Scientist: The surface in question lies on a STAS/SEC14 domain-containing protein from Bacillota. The binder, a nanobody, covers a patch built mostly of loops, with helix and strand edges beside them. It is rich in glutamates, with a few greasy side chains and some exposed backbone between them. These are the sequences, each numbered straight through from its first residue.
Target: MEIKDLHGKYFLKVDLERNLVYEKPIGYWTSEDVKRLHNDYVEKIVPLFNGEEWAKLCDLSAYKVSMITEDIQDHVEWGWKNAFTTAATVLDKYDNYRSVIELQMKIAAKDKSFKQEFFYKIENAEKWLKTQGF
Starting nanobody: QVQLQESGGGLVQAGGSLRLSCAASGNITSNYNVGWYRQAPGKEREFVAGISASLYPVYADSVKGRFTISRDNAKNTVYLQMNSLKPEDTAVYYCAVTLSHKLGRASYYQYWGQGTQVTVSS

Structure prediction before any mutation:
Amino acid sequence: MEIKDLHGKYFLKVDLERNLVYEKPIGYWTSEDVKRLHNDYVEKIVPLFNGEEWAKLCDLSAYKVSMITEDIQDHVEWGWKNAFTTAATVLDKYDNYRSVIELQMKIAAKDKSFKQEFFYKIENAEKWLKTQGF
Amino acid sequence: QVQLQESGGGLVQAGGSLRLSCAASGNITSNYNVGWYRQAPGKEREFVAGISASLYPVYADSVKGRFTISRDNAKNTVYLQMNSLKPEDTAVYYCAVTLSHKLGRASYYQYWGQGTQVTVSS
Repeated sequence: MEIKDLHGKYFLKVDLERNLVYEKPIGYWTSEDVKRLHNDYVEKIVPLFNGEEWAKLCDLSAYKVSMITEDIQDHVEWGWKNAFTTAATVLDKYDNYRSVIELQMKIAAKDKSFKQEFFYKIENAEKWLKTQGF
Repeated sequence: QVQLQESGGGLVQAGGSLRLSCAASGNITSNYNVGWYRQAPGKEREFVAGISASLYPVYADSVKGRFTISRDNAKNTVYLQMNSLKPEDTAVYYCAVTLSHKLGRASYYQYWGQGTQVTVSS
């Protein structure tokens, strides 16, 4: 299943056999962009997992650092209550703001039990997710 | 290597209850998700309920609201409380463990118990 944002800010692809969501945010984001993304997870994606643990591969290589940390935090907190336990995040190693983006994602996912790792290549994120049961 | 032993099966009248236990010989607390499957004569093994290492429970639609899965990590044991039993619940019940989070795929389970018979009379 694939979902494209009507405002062009993200692409989502769901692999139901792996309980894995590929998420690609694009450009600068506002709180309204996070709200649309969150609604897609609530209404269209998470019900398909039937309460099973699920993970994201989040490709941030086209994302621009944005003032949405609290909105991301709210989304992740909801996700944890709905079996979102694991995220692999891909950064652009040539982005001057990559460390700021990494910090934003770490702050947003404060729960000690939530598993999060950062990569520069999608293939390495895939390998790590497989070691986590995805 | 993990060995699994089911217990708690038996004969019960429709509307009755049973509690199944799955005791593990190896430590399953950190990484293994646990599933309960059942198999009636002439049918394929089907998913009943599962519980992740992080304690997220999952139920097949046919048992939702009647069965409750729980996990006691201190005892390395998983329980299936079965209430409001129906004749259609008659089967051999198996517990199994997997590292996968896709609990409804029997082929993903690495270790299986020997099963316990549950018979529900009308």

Colleague: Nothing here has been measured at the bench. The structures are computed, and each substitution is judged by how favorably a structure prediction model rates the modelled interface.

Scientist: Round one is L99R + K102R + R105K + Y108K, all in CDR3. Leu99 sits near the target's Gly133, and Tyr108 is just within reach of its Glu17. Lys102 hydrogen-bonds to the backbone of target Leu16, packs against Glu17 and forms a salt bridge with Glu52. Arg105 has a salt bridge with Glu17. I'm tempted to drop this set; would I miss a better binder?

Colleague: No, predicted binding is about the same, so the starting design remains the current lead. Arg102 now bridges both Glu17 and Glu52, and Lys105 keeps its bridge to Glu17, while Lys108 finds no steady contact. Most likely it evens out because positive charge still faces the glutamates, though a group can't show what each substitution does.

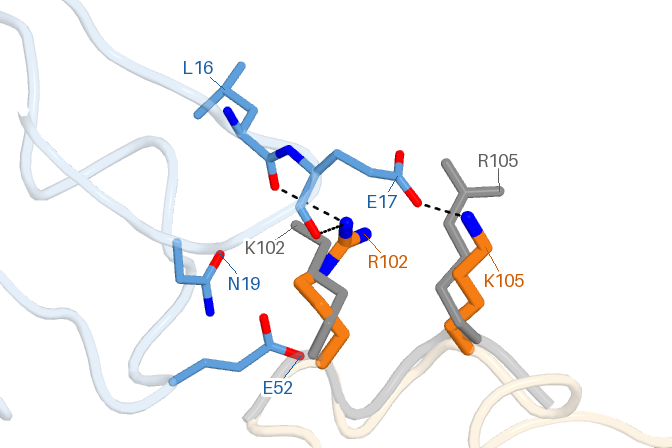
Caption: K102R and R105K beside target residues Leu16, Glu17, Asn19 and Glu52, with the old side chains gray, the new ones orange and the target's residues blue. Each close-up shows one of several predicted models, with close polar atoms joined by dashes; the text follows the consensus of the predictions, so the two can differ.

Scientist: Next is K102E alone, replacing the lysine that reaches target Leu16, Glu17 and Glu52. Does it improve the predicted affinity?

Colleague: No, affinity is predicted to drop sharply, and the lead stays put. The model can't settle on a placement for this variant, so there are no new contacts to read. The likely problem is charge: a glutamate here would face the target's own glutamates.

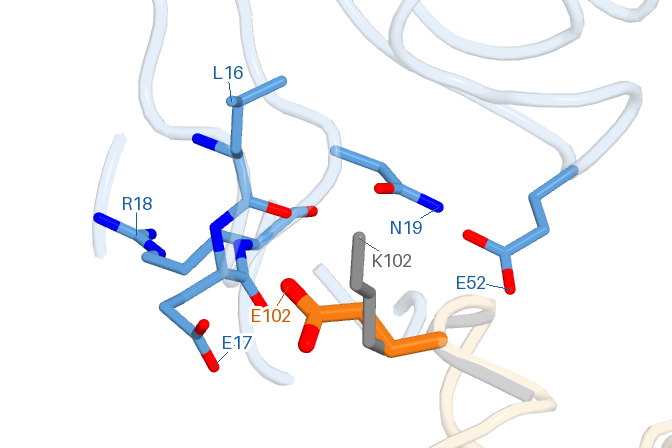
Caption: K102E, laid onto the earlier design's pose, near target residues Leu16, Glu17, Arg18, Asn19 and Glu52.

Scientist: Now CDR2. Tyr56 packs against the target's Glu53, Ala83 and Thr85 and hydrogen-bonds to the backbone of Trp80. If we introduced Y56R, should we expect the binder to improve?

Colleague: Yes, improvement is expected, and Y56R is carried forward into the lead. Arg56 keeps the hydrogen bond to Trp80's backbone and the packing on Glu53 and Ala83. It gives up Thr85 but gains a salt bridge with Glu53, which probably explains the benefit. Elsewhere, the binder's Tyr108 now hydrogen-bonds to Glu17, while Ser54 loses its hydrogen bond to Glu53.

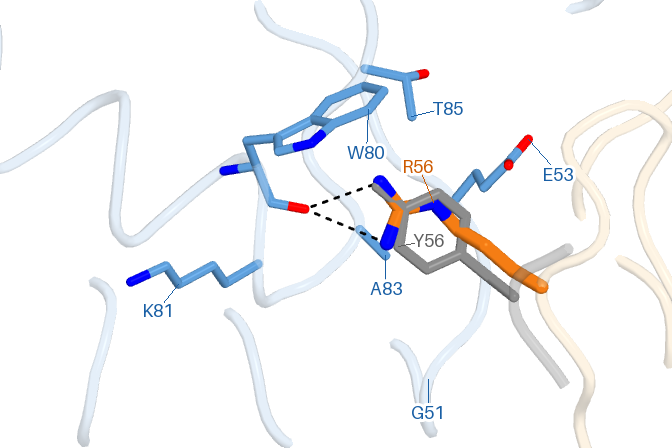
Caption: Y56R beside target residues Gly51, Glu53, Trp80, Lys81, Ala83 and Thr85.

Scientist: Gly104, in CDR3, has no side chain, but its backbone hydrogen-bonds to target Glu52. Is the G104R variant predicted to bind more tightly than the current lead?

Colleague: Yes, tighter binding is predicted, and G104R joins Y56R in the lead. The backbone hydrogen bond survives. The new side chain adds a salt bridge with Glu52, packs on the target's Asn50 and hydrogen-bonds to that residue's backbone. An arginine can offer both charge and reach where glycine offers neither, which is the likely reason.

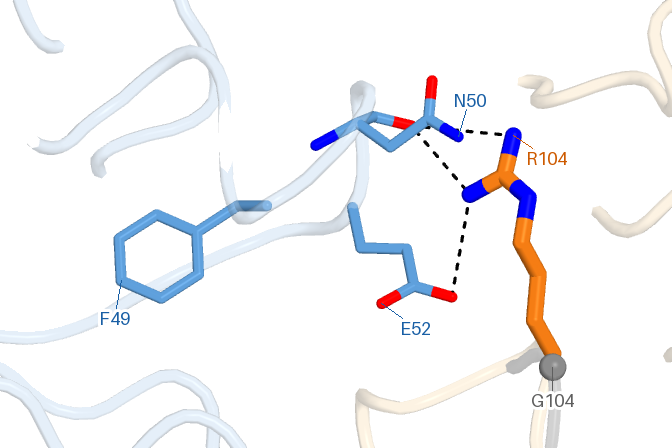
Caption: G104R beside target residues Phe49, Asn50 and Glu52.

Scientist: L99R comes back by itself. Leu99 still only skims target Gly133. Is this variant worse than the current lead?

Colleague: No, the two are predicted to be comparable, and the lead keeps its leucine. Arg99 touches Gly133 just as lightly. With so little contact before or after, there is probably little to win or lose.

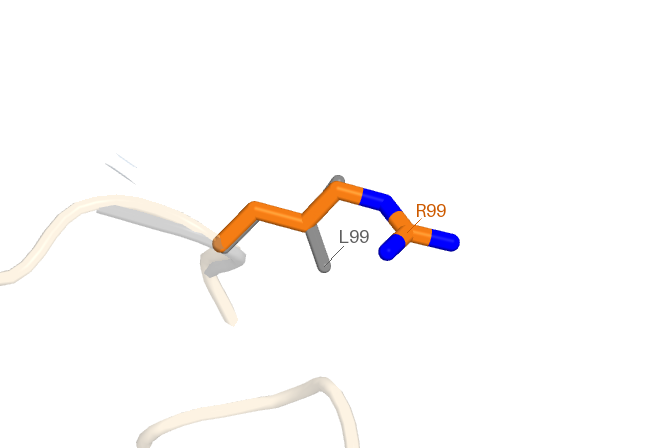
Caption: L99R in close-up, where no target residue is near enough to be drawn.

Scientist: Then R56Y, which would put the original tyrosine back. Arg56 holds a salt bridge with target Glu53, packs on Glu53 and Ala83, and hydrogen-bonds to Trp80's backbone. What is the predicted consequence?

Colleague: Decline, and a large one, so Arg56 stays. Tyr56 recovers its packing on Thr85 and keeps the hydrogen bond to Trp80's backbone, but it has no charge to pair with Glu53. That missing salt bridge is the likeliest cost.

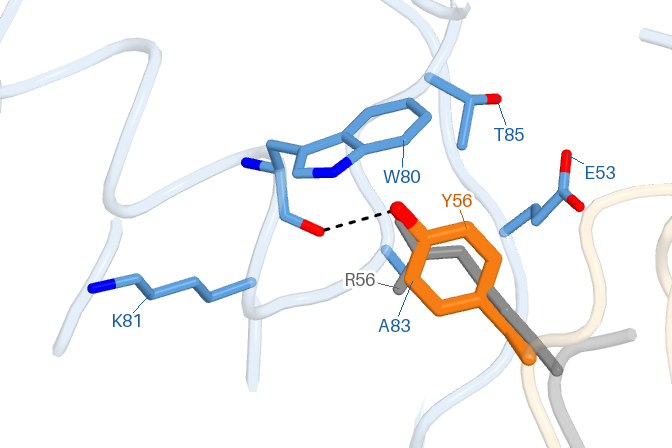
Caption: R56Y beside target residues Glu53, Trp80, Lys81, Ala83 and Thr85.

Scientist: Another group: S54D + S100T + L103I + Y108I. Ser54 lies close to target Glu53, and Ser100 close to Gly133. Leu103 hydrogen-bonds to Glu52 through its backbone, and Tyr108 hydrogen-bonds to Glu17. Would leaving this set out mean missing a better binder?

Colleague: No, leave it out; binding is predicted to decline, and the lead is unchanged. Asp54 brings a negative charge up to Glu53, and Ile108 has no steady contact. Thr100 and Ile103 keep roughly what their predecessors had, but Arg104 loses its salt bridge with Glu52. Like charges at Glu53 and the lost tyrosine may both contribute; the group can't separate them.

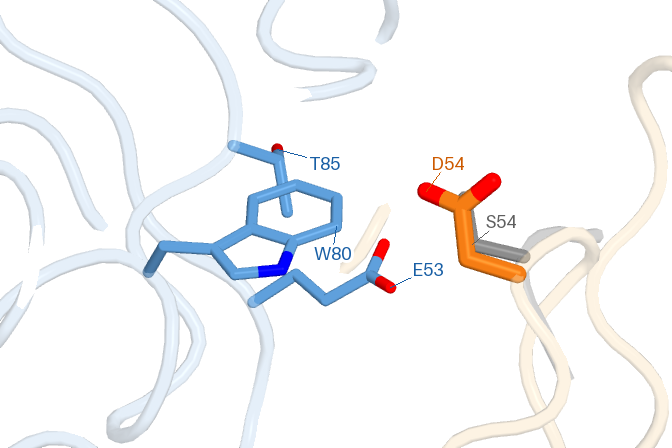
Caption: S54D beside target residues Glu53, Trp80 and Thr85.

Scientist: Does L99F improve the predicted affinity? The leucine, again, only grazes target Gly133.

Colleague: No, affinity is predicted to hold steady, and Leu99 remains in the lead. Phe99 makes the same faint contact. Greasy, charged or aromatic, the side chain here seems to matter little, presumably because it meets so little of the target.

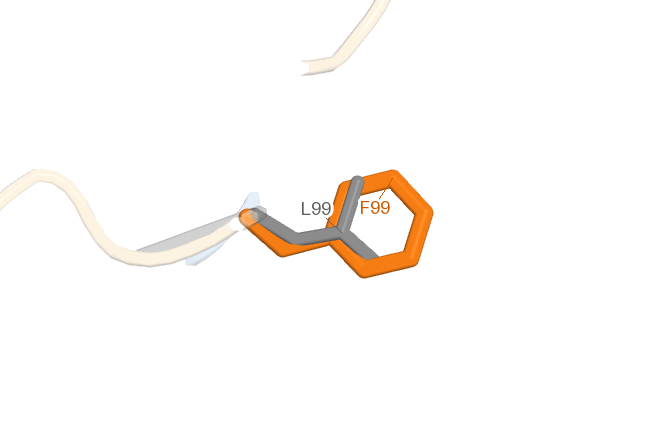
Caption: L99F in close-up, where no target residue is near enough to be drawn.

Scientist: If we introduced V58L + S100R + K102D + L103P, should we expect improvement? Val58, in CDR2, packs on target Gly51, and Ser100 lies near Gly133. Lys102 has its salt bridge with Glu52 and hydrogen bonds to Asn19 and to Leu16's backbone. Leu103 holds Glu52 through a backbone hydrogen bond.

Colleague: No, expect a steep decline; none of the four is kept. Leu58 still packs on Gly51, and Arg100 gains a hydrogen bond to Glu17's backbone. But Asp102 sets a negative charge against Glu52, and Pro103 loses the backbone hydrogen bond. The reversed charge is a plausible culprit, though not an isolated one.

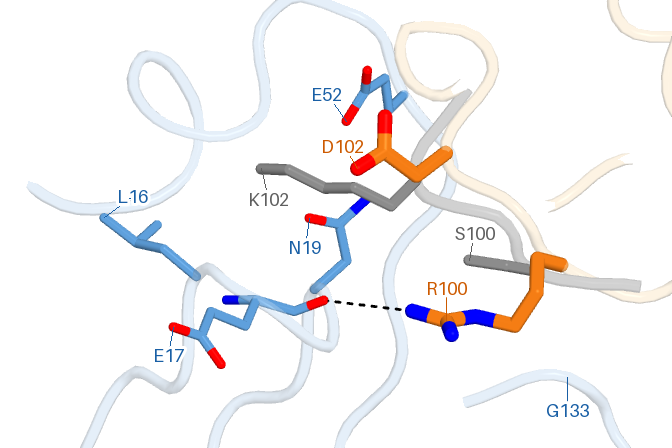
Caption: K102D and S100R beside target residues Leu16, Glu17, Asn19, Glu52 and Gly133.

Scientist: Ser52, in CDR2, hydrogen-bonds to target Glu53. Does S52D give tighter predicted binding than the current lead?

Colleague: No, binding is predicted to be far weaker, so Ser52 stays. Asp52 packs on Glu53 with the same negative charge, and Arg56 loses its salt bridge to that residue. Repulsion between the two acids is the probable cause.

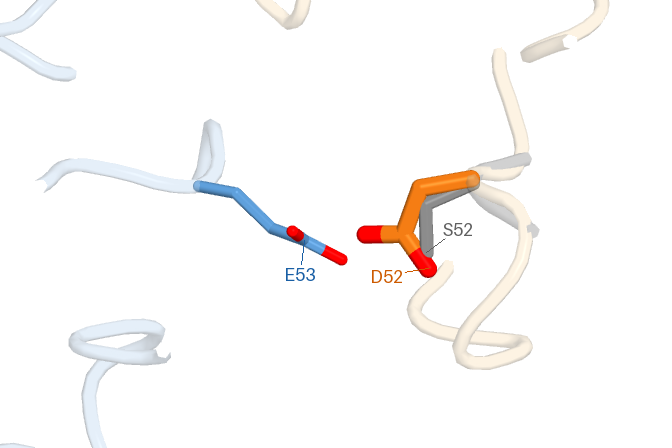
Caption: S52D beside target residue Glu53.

Scientist: What about K102N + L103N + R104L + R105Y? Lys102 and Arg104 both have salt bridges with target Glu52, and Arg105 has one with Glu17. Leu103 contributes its backbone hydrogen bond to Glu52. Is this variant worse than the current lead?

Colleague: Yes, much worse by prediction, and the lead stands. The model gives no trustworthy placement, so the new contacts stay unknown. The set strips three positive charges from a loop facing glutamates, which probably hurts, but the share of each change is hidden.

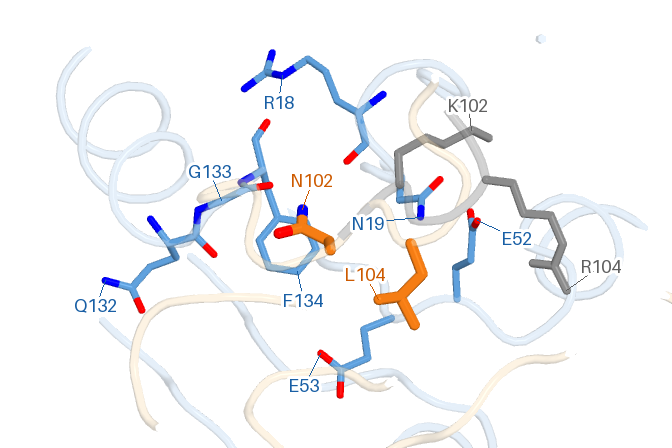
Caption: K102N and R104L, laid onto the earlier design's pose, near target residues Arg18, Asn19, Glu52, Glu53, Gln132, Gly133 and Phe134.

Scientist: S52E returns to the serine that hydrogen-bonds to target Glu53. Its predicted effect?

Colleague: Decline, so serine is retained. Glu52 of the binder does hydrogen-bond to the backbone of the target's Glu53 and packs on it, yet it also places like charge beside it. That repulsion probably outweighs the added contact. The predicted loss is plain, though smaller than with aspartate.

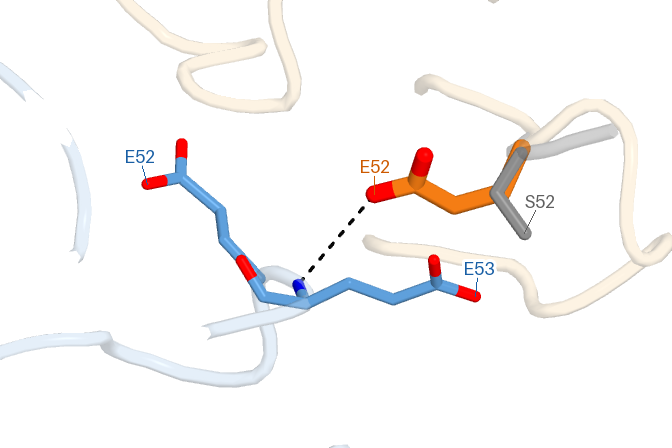
Caption: S52E on the binder beside target residues Glu52 and Glu53.

Scientist: I could also drop R56F from the panel. It replaces the arginine that pairs with target Glu53 and hydrogen-bonds to Trp80's backbone. Would I lose a better binder?

Colleague: No, drop it; predicted binding declines, and Arg56 holds its place. Phe56 packs on Glu53, Trp80, Ala83 and Thr85, a broader greasy contact than before. But it can form neither the salt bridge nor the hydrogen bond, and that is probably what counts.

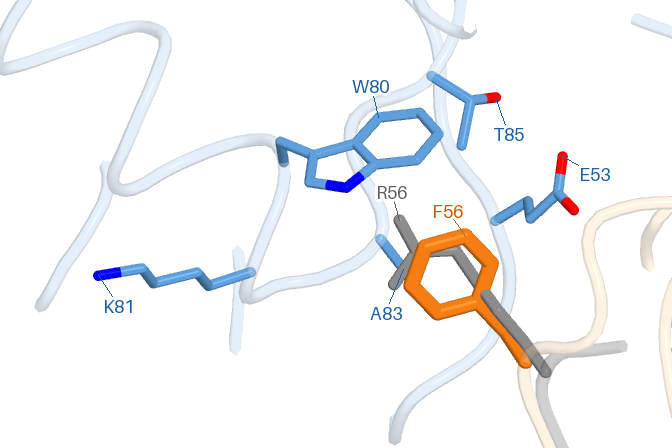
Caption: R56F beside target residues Glu53, Trp80, Lys81, Ala83 and Thr85.

Scientist: His101, in CDR3, hydrogen-bonds to target Glu53 and to Gln132's backbone, and packs on Glu53, Gly133 and Phe134. Its own backbone bonds to Asn19. Does H101L raise the predicted affinity?

Colleague: No, affinity is predicted to fall a long way, and the histidine stays. Leu101 keeps the backbone bond to Asn19, adds one to Gly133's backbone, and still packs on Glu53 and Phe134. Its side chain can't hydrogen-bond, though, so both of histidine's polar links vanish, the likely reason. Arg56 also loses its salt bridge with Glu53.

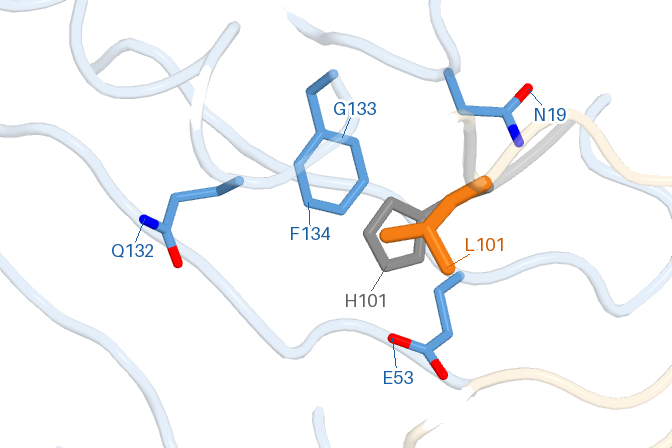
Caption: H101L beside target residues Asn19, Glu53, Gln132, Gly133 and Phe134.

Scientist: Should we expect improvement from R56F + K102R + R105K + Y108K? Arg56 pairs with target Glu53, Lys102 with Glu52 and Arg105 with Glu17, while Tyr108 hydrogen-bonds to Glu17.

Colleague: No, a decline is expected, and the lead carries on unchanged. Arg102 bridges Glu17 and Glu52, and Lys105 keeps Glu17, but Lys108 hardly meets it. Phe56 packs without a charge partner. R56F alone was also predicted to be worse, so it may account for much of this, without proof from the group.

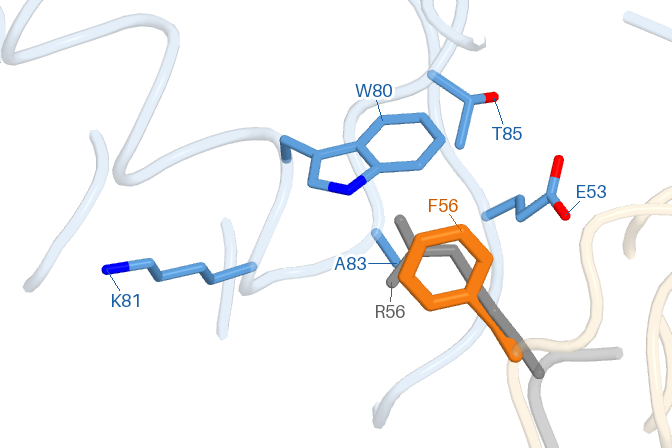
Caption: R56F, from the four-substitution variant, beside target residues Glu53, Trp80, Lys81, Ala83 and Thr85.

Scientist: Now N33H + S54L + L99R + R105K. Asn33, in CDR1, has no steady target contact. Ser54 is close to target Glu53, Leu99 skims Gly133, and Arg105 pairs with Glu17. Is tighter binding than the current lead predicted?

Colleague: Yes, tighter binding is predicted, and all four enter the lead. Leu54 packs on the target's Trp80 and Thr85, the most substantial new contact. His33 comes near Glu53, Arg99 lightly meets Thr131 and Gly133, and Lys105 keeps the salt bridge. Leu54's greasy packing may be the main gain, but no variant isolates it.

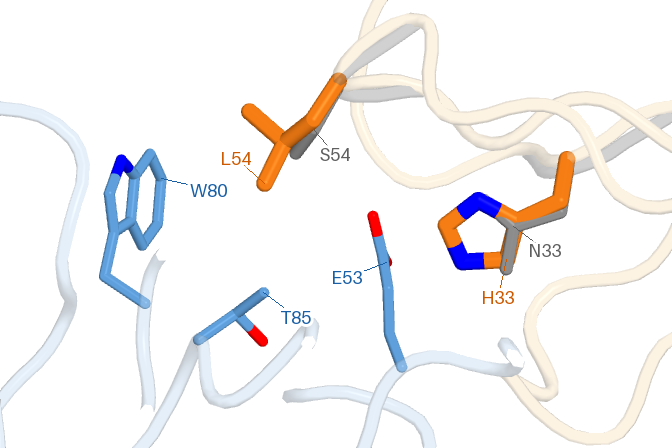
Caption: S54L and N33H beside target residues Glu53, Trp80 and Thr85.

Scientist: Is N31D + L54R + K102N + L103I worse than this new lead? Asn31, in CDR1, lies near target Lys115, and Leu54 packs on Trp80 and Thr85. Lys102 bridges Glu52 and hydrogen-bonds to Asn19 and Leu16's backbone, and Leu103's backbone bonds to Glu52.

Colleague: Yes, far worse by prediction, so none is adopted. Arg54 keeps Thr85 but loses Trp80 and brings positive charge near Lys115. Asn102 retains only the bond to Leu16's backbone. Asp31 has no steady contact, and Ile103 keeps its backbone bond. Losing the lysine's charge probably matters, but the blame can't be divided.

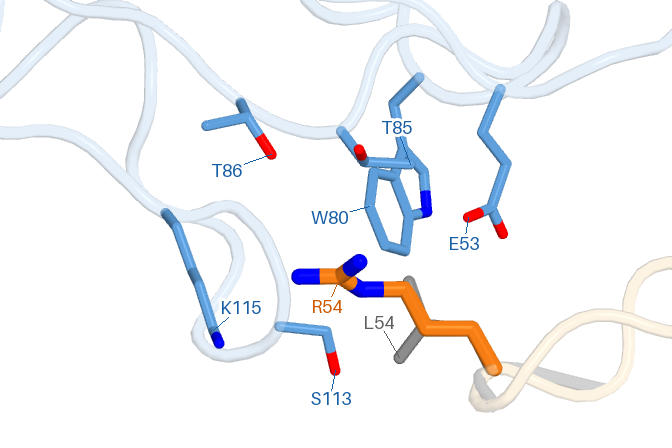
Caption: L54R beside target residues Glu53, Trp80, Thr85, Thr86, Ser113 and Lys115.

Scientist: And Y108W? Tyr108 hydrogen-bonds to target Glu17, through both its side chain and its backbone. One word again.

Colleague: Decline, by prediction, and Tyr108 stays. Trp108 is still aromatic but only brushes Glu17, with neither hydrogen bond. Those lost bonds are the likely cost, along with His101's backbone bond to Asn19, which also disappears.

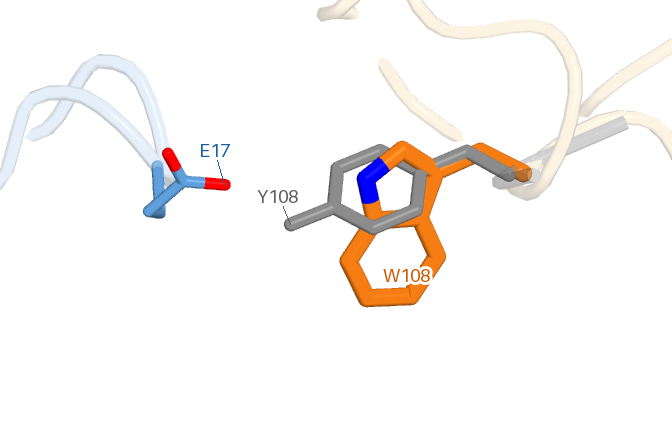
Caption: Y108W beside target residue Glu17.

Scientist: So which design finishes best?

Colleague: The lead from the N33H + S54L + L99R + R105K round, which also carries Y56R and G104R. It is predicted to be far better than the starting nanobody.
Final nanobody: QVQLQESGGGLVQAGGSLRLSCAASGNITSNYHVGWYRQAPGKEREFVAGISALLRPVYADSVKGRFTISRDNAKNTVYLQMNSLKPEDTAVYYCAVTRSHKLRKASYYQYWGQGTQVTVSS

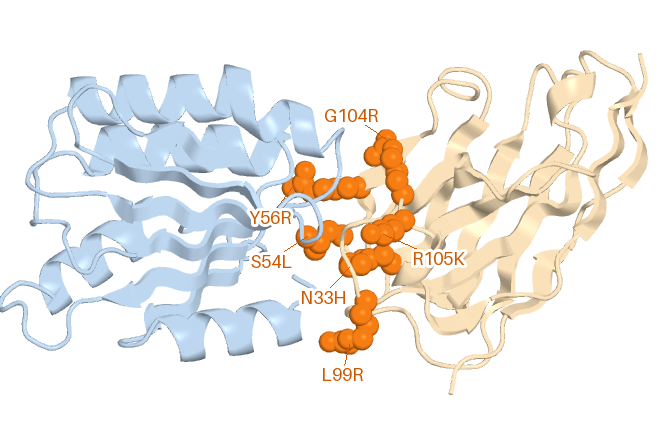
Caption: The whole final complex, target pale blue and binder pale orange, with side chains that differ from the start shown as orange spheres.

Scientist: What does this target want from a binder, then?

Colleague: Above all, the predictions favor positive charge placed against its glutamates. Position 56 wants arginine for Glu53; tyrosine and phenylalanine both fare worse. Position 104 favors arginine over glycine, for Glu52 and Asn50. Position 102 should stay positive: glutamate alone is very costly, and aspartate and asparagine appear only in groups that fall badly. At 105, lysine or arginine keeps the bridge to Glu17.

Scientist: And the uncharged positions?

Colleague: Position 101 wants histidine's hydrogen bonds, which leucine can't replace. Position 108 favors tyrosine over tryptophan once it is bonded to Glu17. Position 52 wants a small, neutral serine, because either acid there crowds Glu53. Leucine at 54 looks promising against Trp80 and Thr85, but it was only tried in company. Position 99 is tolerant, so effort is better spent elsewhere. The thing to avoid is negative charge facing Glu52 or Glu53, or greasy packing bought by giving up a salt bridge or hydrogen bond.